# Mutating a minibinder against an E. coli peptidase C39 domain-containing protein

The target was a peptidase C39 domain-containing protein from Escherichia coli.

Target sequence: MSCWEQSCRVQKVMQRDRLGCGVACAAMVSGKPYGVVRQLFVDNGIGARKKRPLATNFSEMQYALALLGIESELKRWSTWDAVEGLGIVAVNNGQGTASRNWHWVVAERHTSFGVVLHDPDFDLPSFSSAPPGVHCHPFSEYQARKSWIRIVPRGSHG

Starting binder sequence: MDEVEKIFADDPDAEDVDNIVFYYLMLKKDYKKAKGWFDKYFGPGGKNEKVRNYEYKDDIASHLEELLKKEEEKLKKQ

Predicted complex (target, then binder):
Amino acid sequence: MSCWEQSCRVQKVMQRDRLGCGVACAAMVSGKPYGVVRQLFVDNGIGARKKRPLATNFSEMQYALALLGIESELKRWSTWDAVEGLGIVAVNNGQGTASRNWHWVVAERHTSFGVVLHDPDFDLPSFSSAPPGVHCHPFSEYQARKSWIRIVPRGSHG
Amino acid sequence: MDEVEKIFADDPDAEDVDNIVFYYLMLKKDYKKAKGWFDKYFGPGGKNEKVRNYEYKDDIASHLEELLKKEEEKLKKQ
């Protein structure tokens, strides 16, 4: 595990289903295993689409987070600077086709590297201020949609 | 006014309607409003071309019908 990974708020979870980006993002934010979160989606009818199984919208993602005990806020998108902590962001070109508008990534504000993107469909990291010597997917390839999900910090030892 | 409606209801496209339907269906558990929004835009009388021809509306309809059926069955067991 590299230095930048150890200082992140979440540990990356790769999706294990073709449209499992929502499952993976909820797993990253909750710290629960992918399979546990996947079963929660199935048991609660989240992403229950015959043609696009496990694909979700913003409301389904917030519902999944609530079931995991995580408070979230739906926010209007402005710029990446608005990501001050942890969020789940809908992007247009996160390795999907142009006709797929529901690719989810986790975004976190890093103390050293700007915004870090954890894309569950791509194994290279993205940073708005990249650490030297790290092989990255270009941050500019991620174009956020009109809204995003802010994760509300829980009371913690902090 | 609900936070989801503030973000999505102003001149909604099909994805916006999708989000509003699921907001009422899953977060609010207001199945009457969820069905009302679905029928207005995706139902047989839906007339907005960009919304009426949304390729995923049959998936939404199936999901809505399944959840409404589960809620109806729960009420019968009370």

All structures and binding effects described here were predicted by computer rather than measured.

## 1. E55A

The predicted affinity of the E55A variant was about the same as that of the reference, meaning the best design so far, here the starting binder. Binder Glu55 sat in a loop and only grazed target Lys51, and alanine made no lasting contact. A few interactions dropped out elsewhere, including the hydrogen bond from binder Tyr56 to target Arg52, at no evident net cost. The glutamate apparently contributed little, and the reference stayed unchanged.

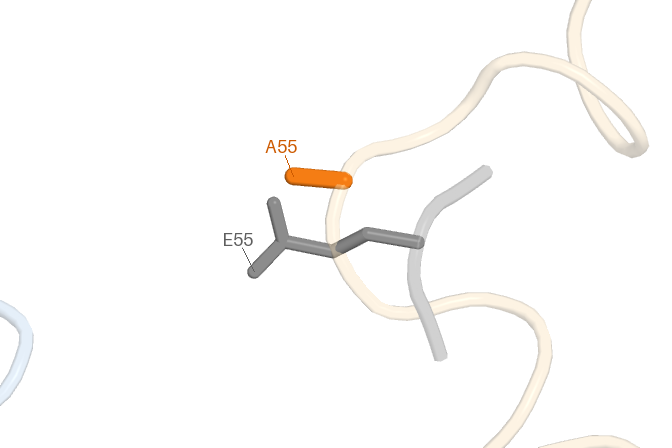
E55A with the old binder laid onto the new pose, the old side chain gray and the new one orange; target residues, blue in close-ups, are too distant to be drawn here. The close-ups each come from a single predicted structure, whose polar contacts are dashed; only those that persist from model to model count as bonds in the text.

## 2. D18Q

With D18Q, the binder's predicted hold on the target loosened. Asp18, in binder helix 2, had formed a salt bridge with target Arg49 and hydrogen bonds with target Asn57, whereas glutamine merely rested against Asn57. Binder Asp59 also lost its packing against Arg49. A longer, neutral side chain probably could not maintain this polar network, so Asp18 was kept.

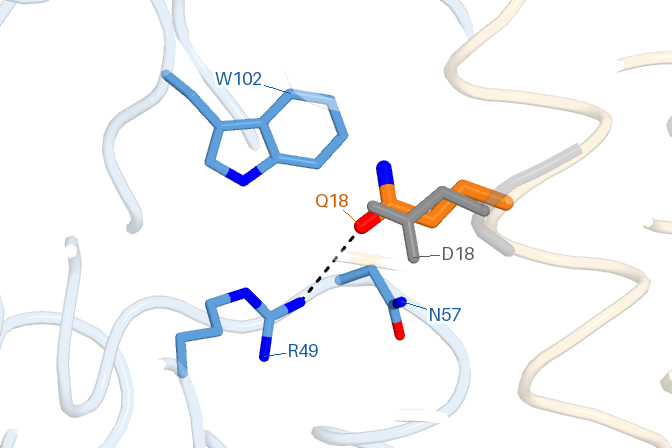
D18Q with target Arg49, Asn57 and Trp102.

## 3. D16Y

When D16Y was made, the binder was predicted to bind worse. Asp16 in binder helix 2 had paired with target Lys146, while tyrosine found no steady partner. The salt bridge between binder Asp18 and target Arg49 disappeared as well. The likely problem was giving up a complementary charge for a ring with nothing to lie against, and the mutation was dropped.

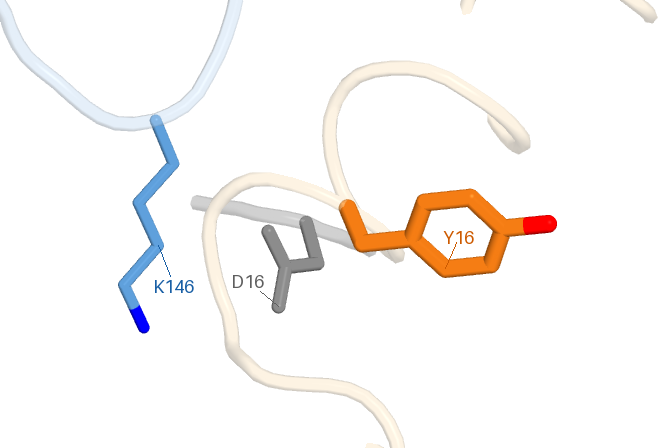
D16Y with target Lys146.

## 4. F8I

Had F8I been adopted, the target would have been held about equally tightly, according to the prediction. Phe8 in binder helix 1 had touched target Phe58, Leu74 and Lys146, and the smaller isoleucine kept none of this packing. Binder Ile7 gained a backbone hydrogen bond to target Arg76, which may have compensated. Binder Asp18 again lost its salt bridge to target Arg49, so that loss did not always come with a penalty. The reference retained Phe8.

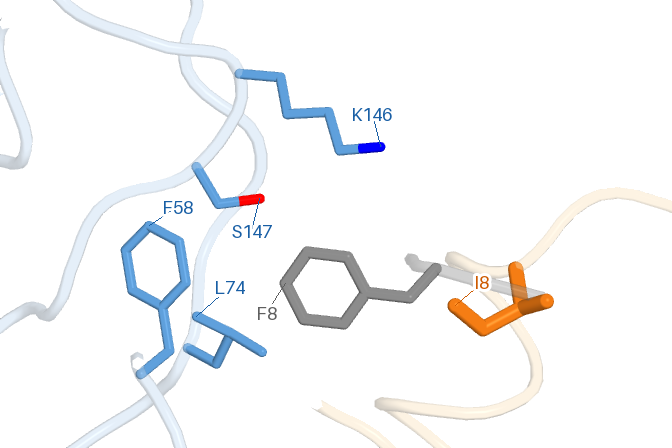
F8I with target Phe58, Leu74, Lys146 and Ser147.

## 5. K6R

The computed effect of K6R on binding was negative. Lys6 in binder helix 1 had only brushed target Arg76, and arginine made no persistent contact. However, the binder shifted on the target, with its Ile7 leaving target Leu74 and its Asp18 losing interactions with target Arg49 and Asn57. That shift may account for the result, although the local contacts did not reveal its cause. Lys6 stayed.

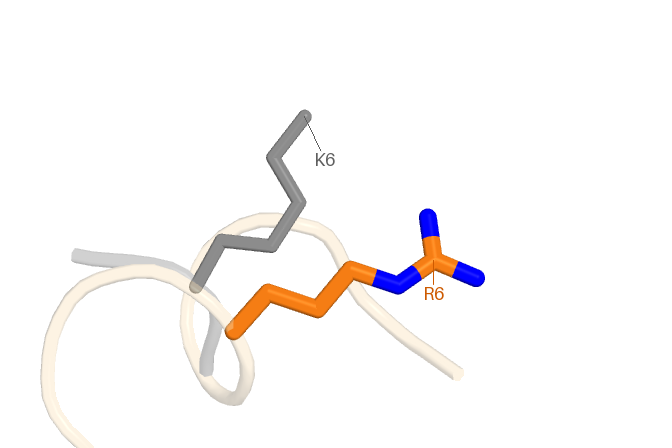
K6R with the old binder laid onto the new pose and no target residue near enough to draw.

## 6. L27P

The L27P variant's predicted affinity was far lower than the reference's. Leu27 in binder helix 2 had nestled against target Ser59, Gln62 and Tyr63; with proline, the binder could not be placed reliably on the target. Proline lacks the backbone NH needed for helical hydrogen bonding, so it plausibly distorted the helix as well as removing leucine's packing. The variant was discarded.

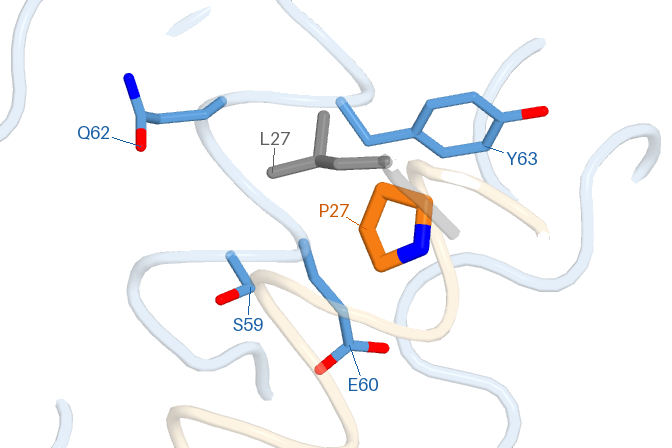
L27P laid onto the earlier design's pose, with target Ser59, Glu60, Gln62 and Tyr63.

## 7. S62G

With S62G, the modelled grip on the target was essentially unchanged. Ser62 in binder helix 5 had been in marginal contact with target Lys50, glycine made no stable contact, and the remaining interactions were preserved. The serine side chain seemed dispensable, but removing it gave no reason to replace the reference.

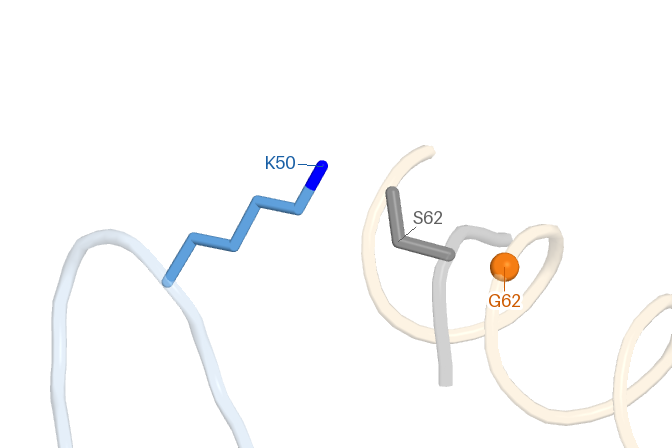
S62G with target Lys50.

## 8. N19R

Once N19R was made, the binder was expected to bind far worse. Asn19 in binder helix 2 had fitted against target Asn57 and Phe58, hydrogen bonding to the backbone of Phe58 and, through its own backbone, to target Ser59. The arginine variant yielded no trustworthy binding arrangement and was set aside. Arginine can donate hydrogen bonds, but it was probably too long to reproduce this close fit.

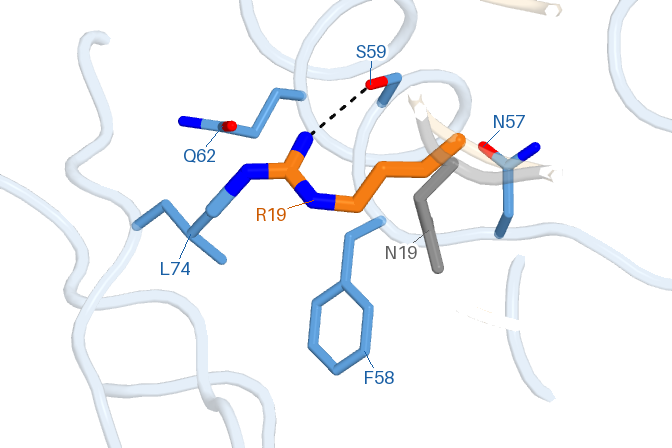
N19R with target Asn57, Phe58, Ser59, Gln62 and Leu74.

## 9. N19Y

Adopting N19Y would have left the target far more weakly held, by the prediction. Again no convincing complex emerged, leaving no new contacts to inspect. A bulky, rigid ring at binder position 19 presumably could not stand in for the small amide that bonded to the backbone of target Phe58. Asn19 remained.

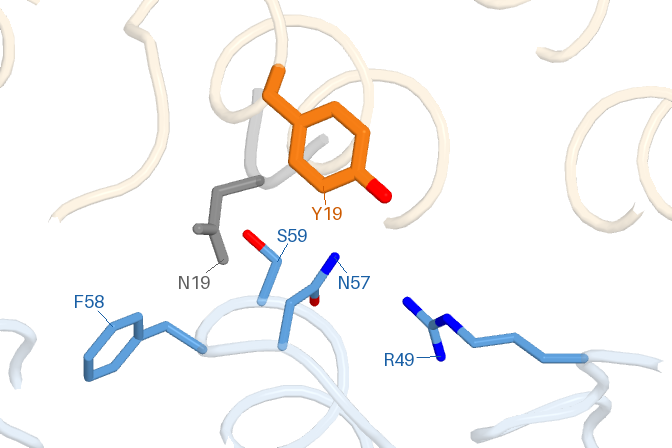
N19Y laid onto the earlier design's pose, with target Arg49, Asn57, Phe58 and Ser59.

## 10. I7K

I7K had a strongly negative effect on predicted binding. Ile7 in binder helix 1 had made a hydrophobic contact with Leu74 on a target strand, and the lysine variant had no well-defined position on the target. Putting a positive charge against that leucine, near target Arg76 and Lys146, likely combined lost packing with repulsion. Ile7 was retained.

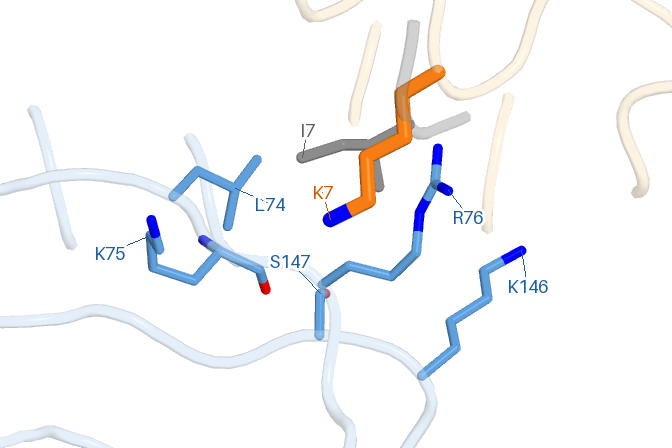
I7K laid onto the earlier design's pose, with target Leu74, Lys75, Arg76, Lys146 and Ser147.

## 11. N19L

The computed affinity of the N19L variant fell far below that of the reference. No dependable complex was obtained, and the mutation was rejected. Leucine is close to asparagine in size, but its side chain cannot hydrogen bond. Together with the arginine and tyrosine results, this suggested that binder position 19 needed both compactness and a polar group placed to meet the target backbone.

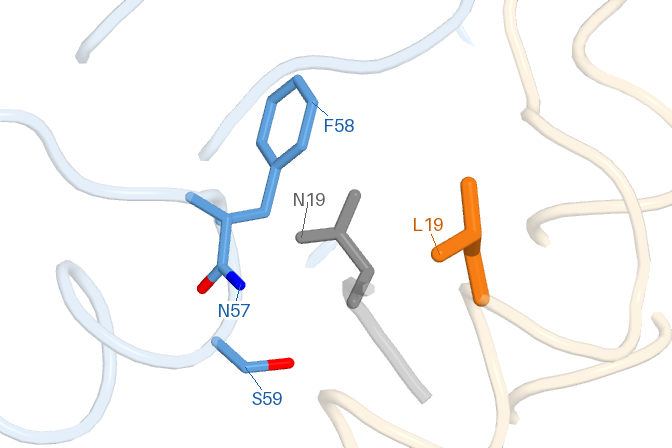
N19L laid onto the earlier design's pose, with target Asn57, Phe58 and Ser59.

## 12. E3I

With E3I, the binder's predicted hold tightened. Glu3 in binder helix 1 had hardly reached target Leu74, whereas isoleucine packed against it, probably offering a better match to that nonpolar side chain. Elsewhere, binder Phe22 gained contacts with target Ser59 and Tyr63, while the losses included the salt bridge from binder Glu15 to target Arg145. E3I became the reference.

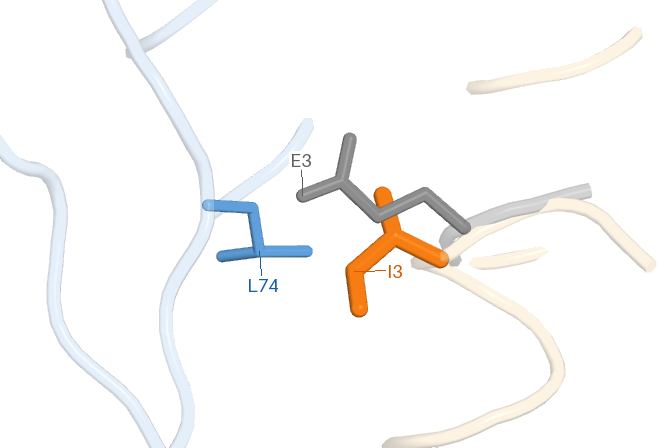
E3I with target Leu74.

## 13. M26F

When M26F was added, the binder was predicted to bind better. In the reference, Met26 of binder helix 2 had leaned on target Tyr63; phenylalanine touched target Glu60 as well. Its broad ring may have covered this target helix more effectively. Other changes could also have contributed: binder Asp13 gained a salt bridge to target Lys146, and binder Phe22 traded target Ser59 and Tyr63 for Asn57. E3I/M26F was carried forward.

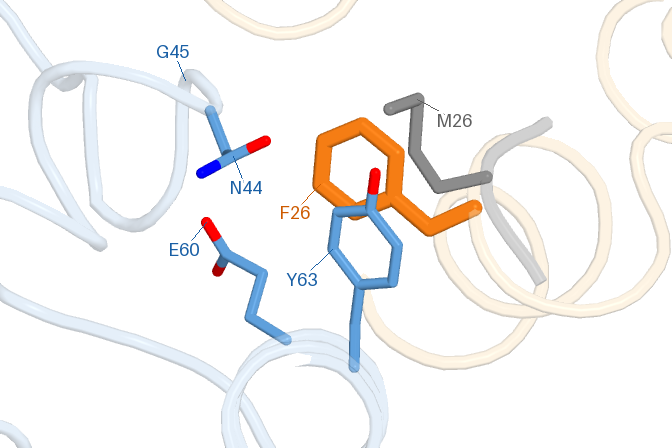
M26F with target Asn44, Gly45, Glu60 and Tyr63.

## 14. E71A

On introducing E71A, the target was predicted to be held more tightly. Neither glutamate nor alanine at this site in binder helix 5 made steady contact with the target, so direct contacts did not explain the gain. Farther away, binder Val4 met target Leu74, binder Phe8 met target Lys146, and binder Glu15 paired with target Arg52. Meanwhile, binder Asp13 lost its bridge to Lys146, and binder Asp18 its hydrogen bonds to target Asn57. An indirect effect through helix stability or overall charge was possible. The reference became E3I/M26F/E71A.

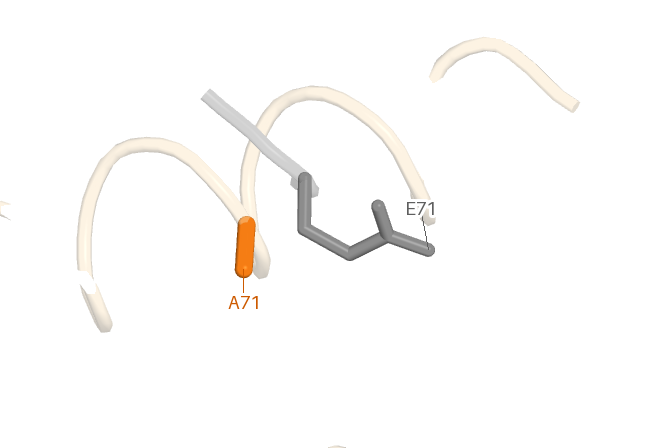
E71A with the old binder laid onto the new pose and no target residue within drawing distance.

## 15. F8W

The modelled effect of F8W on binding was negative. Tryptophan in binder helix 1 contacted target Phe58 and Lys146 just as Phe8 had, but binder Asn19 lost a hydrogen bond to target Ser59. The larger ring may have disturbed that neighbouring fit. Since isoleucine had been tolerated in the starting binder, extra bulk seemed more costly here than reduced bulk. Phe8 was kept.

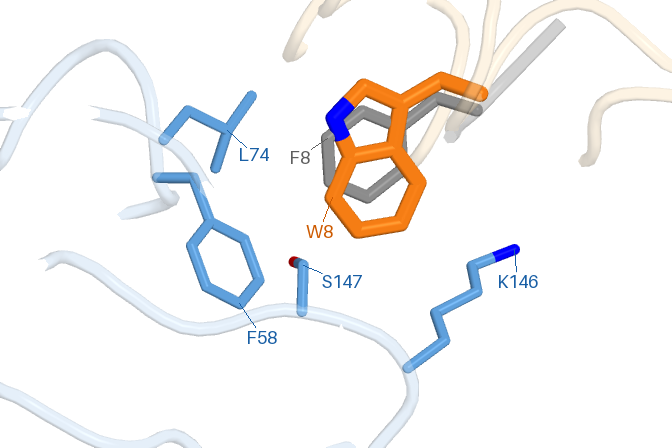
F8W with target Phe58, Leu74, Lys146 and Ser147.

## 16. F26R

The F26R variant's predicted affinity roughly matched the reference's. Binder Phe26 by now rested only on target Tyr63. Arginine preserved that packing and added hydrogen bonds to Tyr63 and the backbone of target Asn44. Their benefit may have been offset by the cost of ordering and partly desolvating a flexible, charged side chain. Phe26 stayed in the reference.

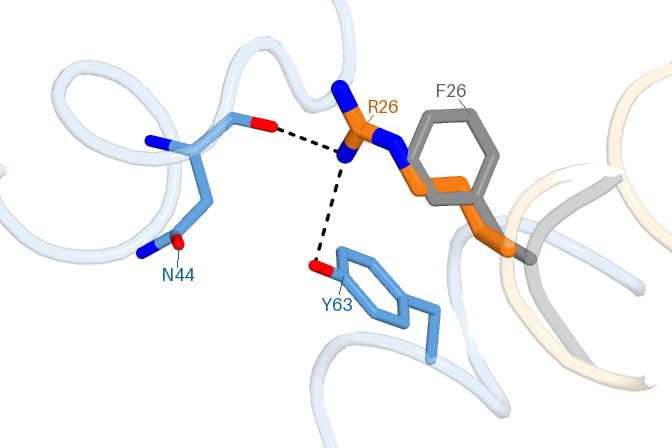
F26R with target Asn44 and Tyr63.

## 17. L27R

With L27R, the computed hold on the target loosened. Binder Leu27 had spanned target Ser59, Gln62 and Tyr63, but arginine kept only Tyr63. Binder Val4 and Tyr56 also came away from target Leu74 and Lys51, respectively, although binder Asp59 gained a salt bridge to target Arg52. Losing leucine's compact nonpolar fit probably hurt, as with proline, with a smaller penalty because arginine suits a helix. Leu27 was retained.

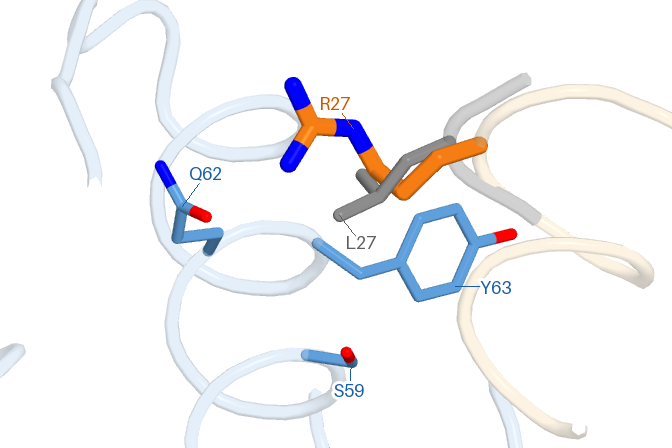
L27R with target Ser59, Gln62 and Tyr63.

## What this target wanted from a binder

The best design was E3I/M26F/E71A, which had a confidently modelled interface and was predicted to bind far better than the starting binder.

Final binder sequence: MDIVEKIFADDPDAEDVDNIVFYYLFLKKDYKKAKGWFDKYFGPGGKNEKVRNYEYKDDIASHLEELLKKAEEKLKKQ

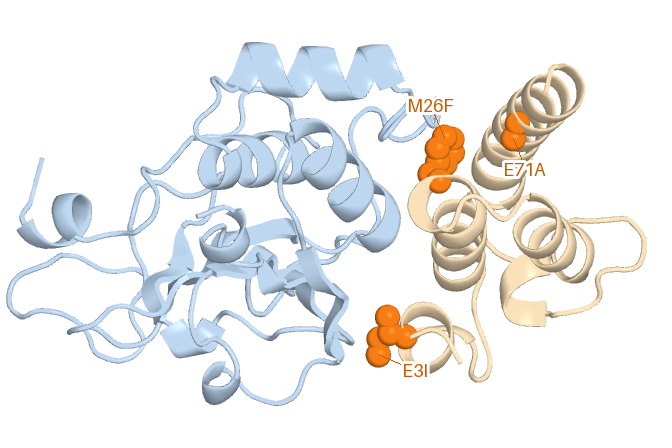
The final complex, with the target pale blue, the binder pale orange and the E3I/M26F/E71A side chains as orange spheres.

On binder helix 1, the predictions favored nonpolar residues around target Leu74, supplied by Ile3, Val4 and Ile7. Binder position 8 accepted phenylalanine or, in the starting design, isoleucine.

On binder helix 2, they favored the small amide of Asn19 against target Asn57, Phe58 and Ser59, with the acidic Asp16 and Asp18 facing target Lys146 and Arg49. Target Tyr63 was best served by leucine at binder position 27 and phenylalanine at 26, where arginine did about as well. Binder Tyr56, Asp59 and His63 also engaged the target loop from Ala48 to Arg52, although their preferences went untested.

The mutations most strongly disfavored were arginine, tyrosine or leucine at binder position 19, lysine at 7 and proline at 27. The predictions also argued against D16Y, D18Q, F8W, L27R and even the conservative-looking K6R, while trimming the peripheral binder side chains at 55 and 62 made little difference.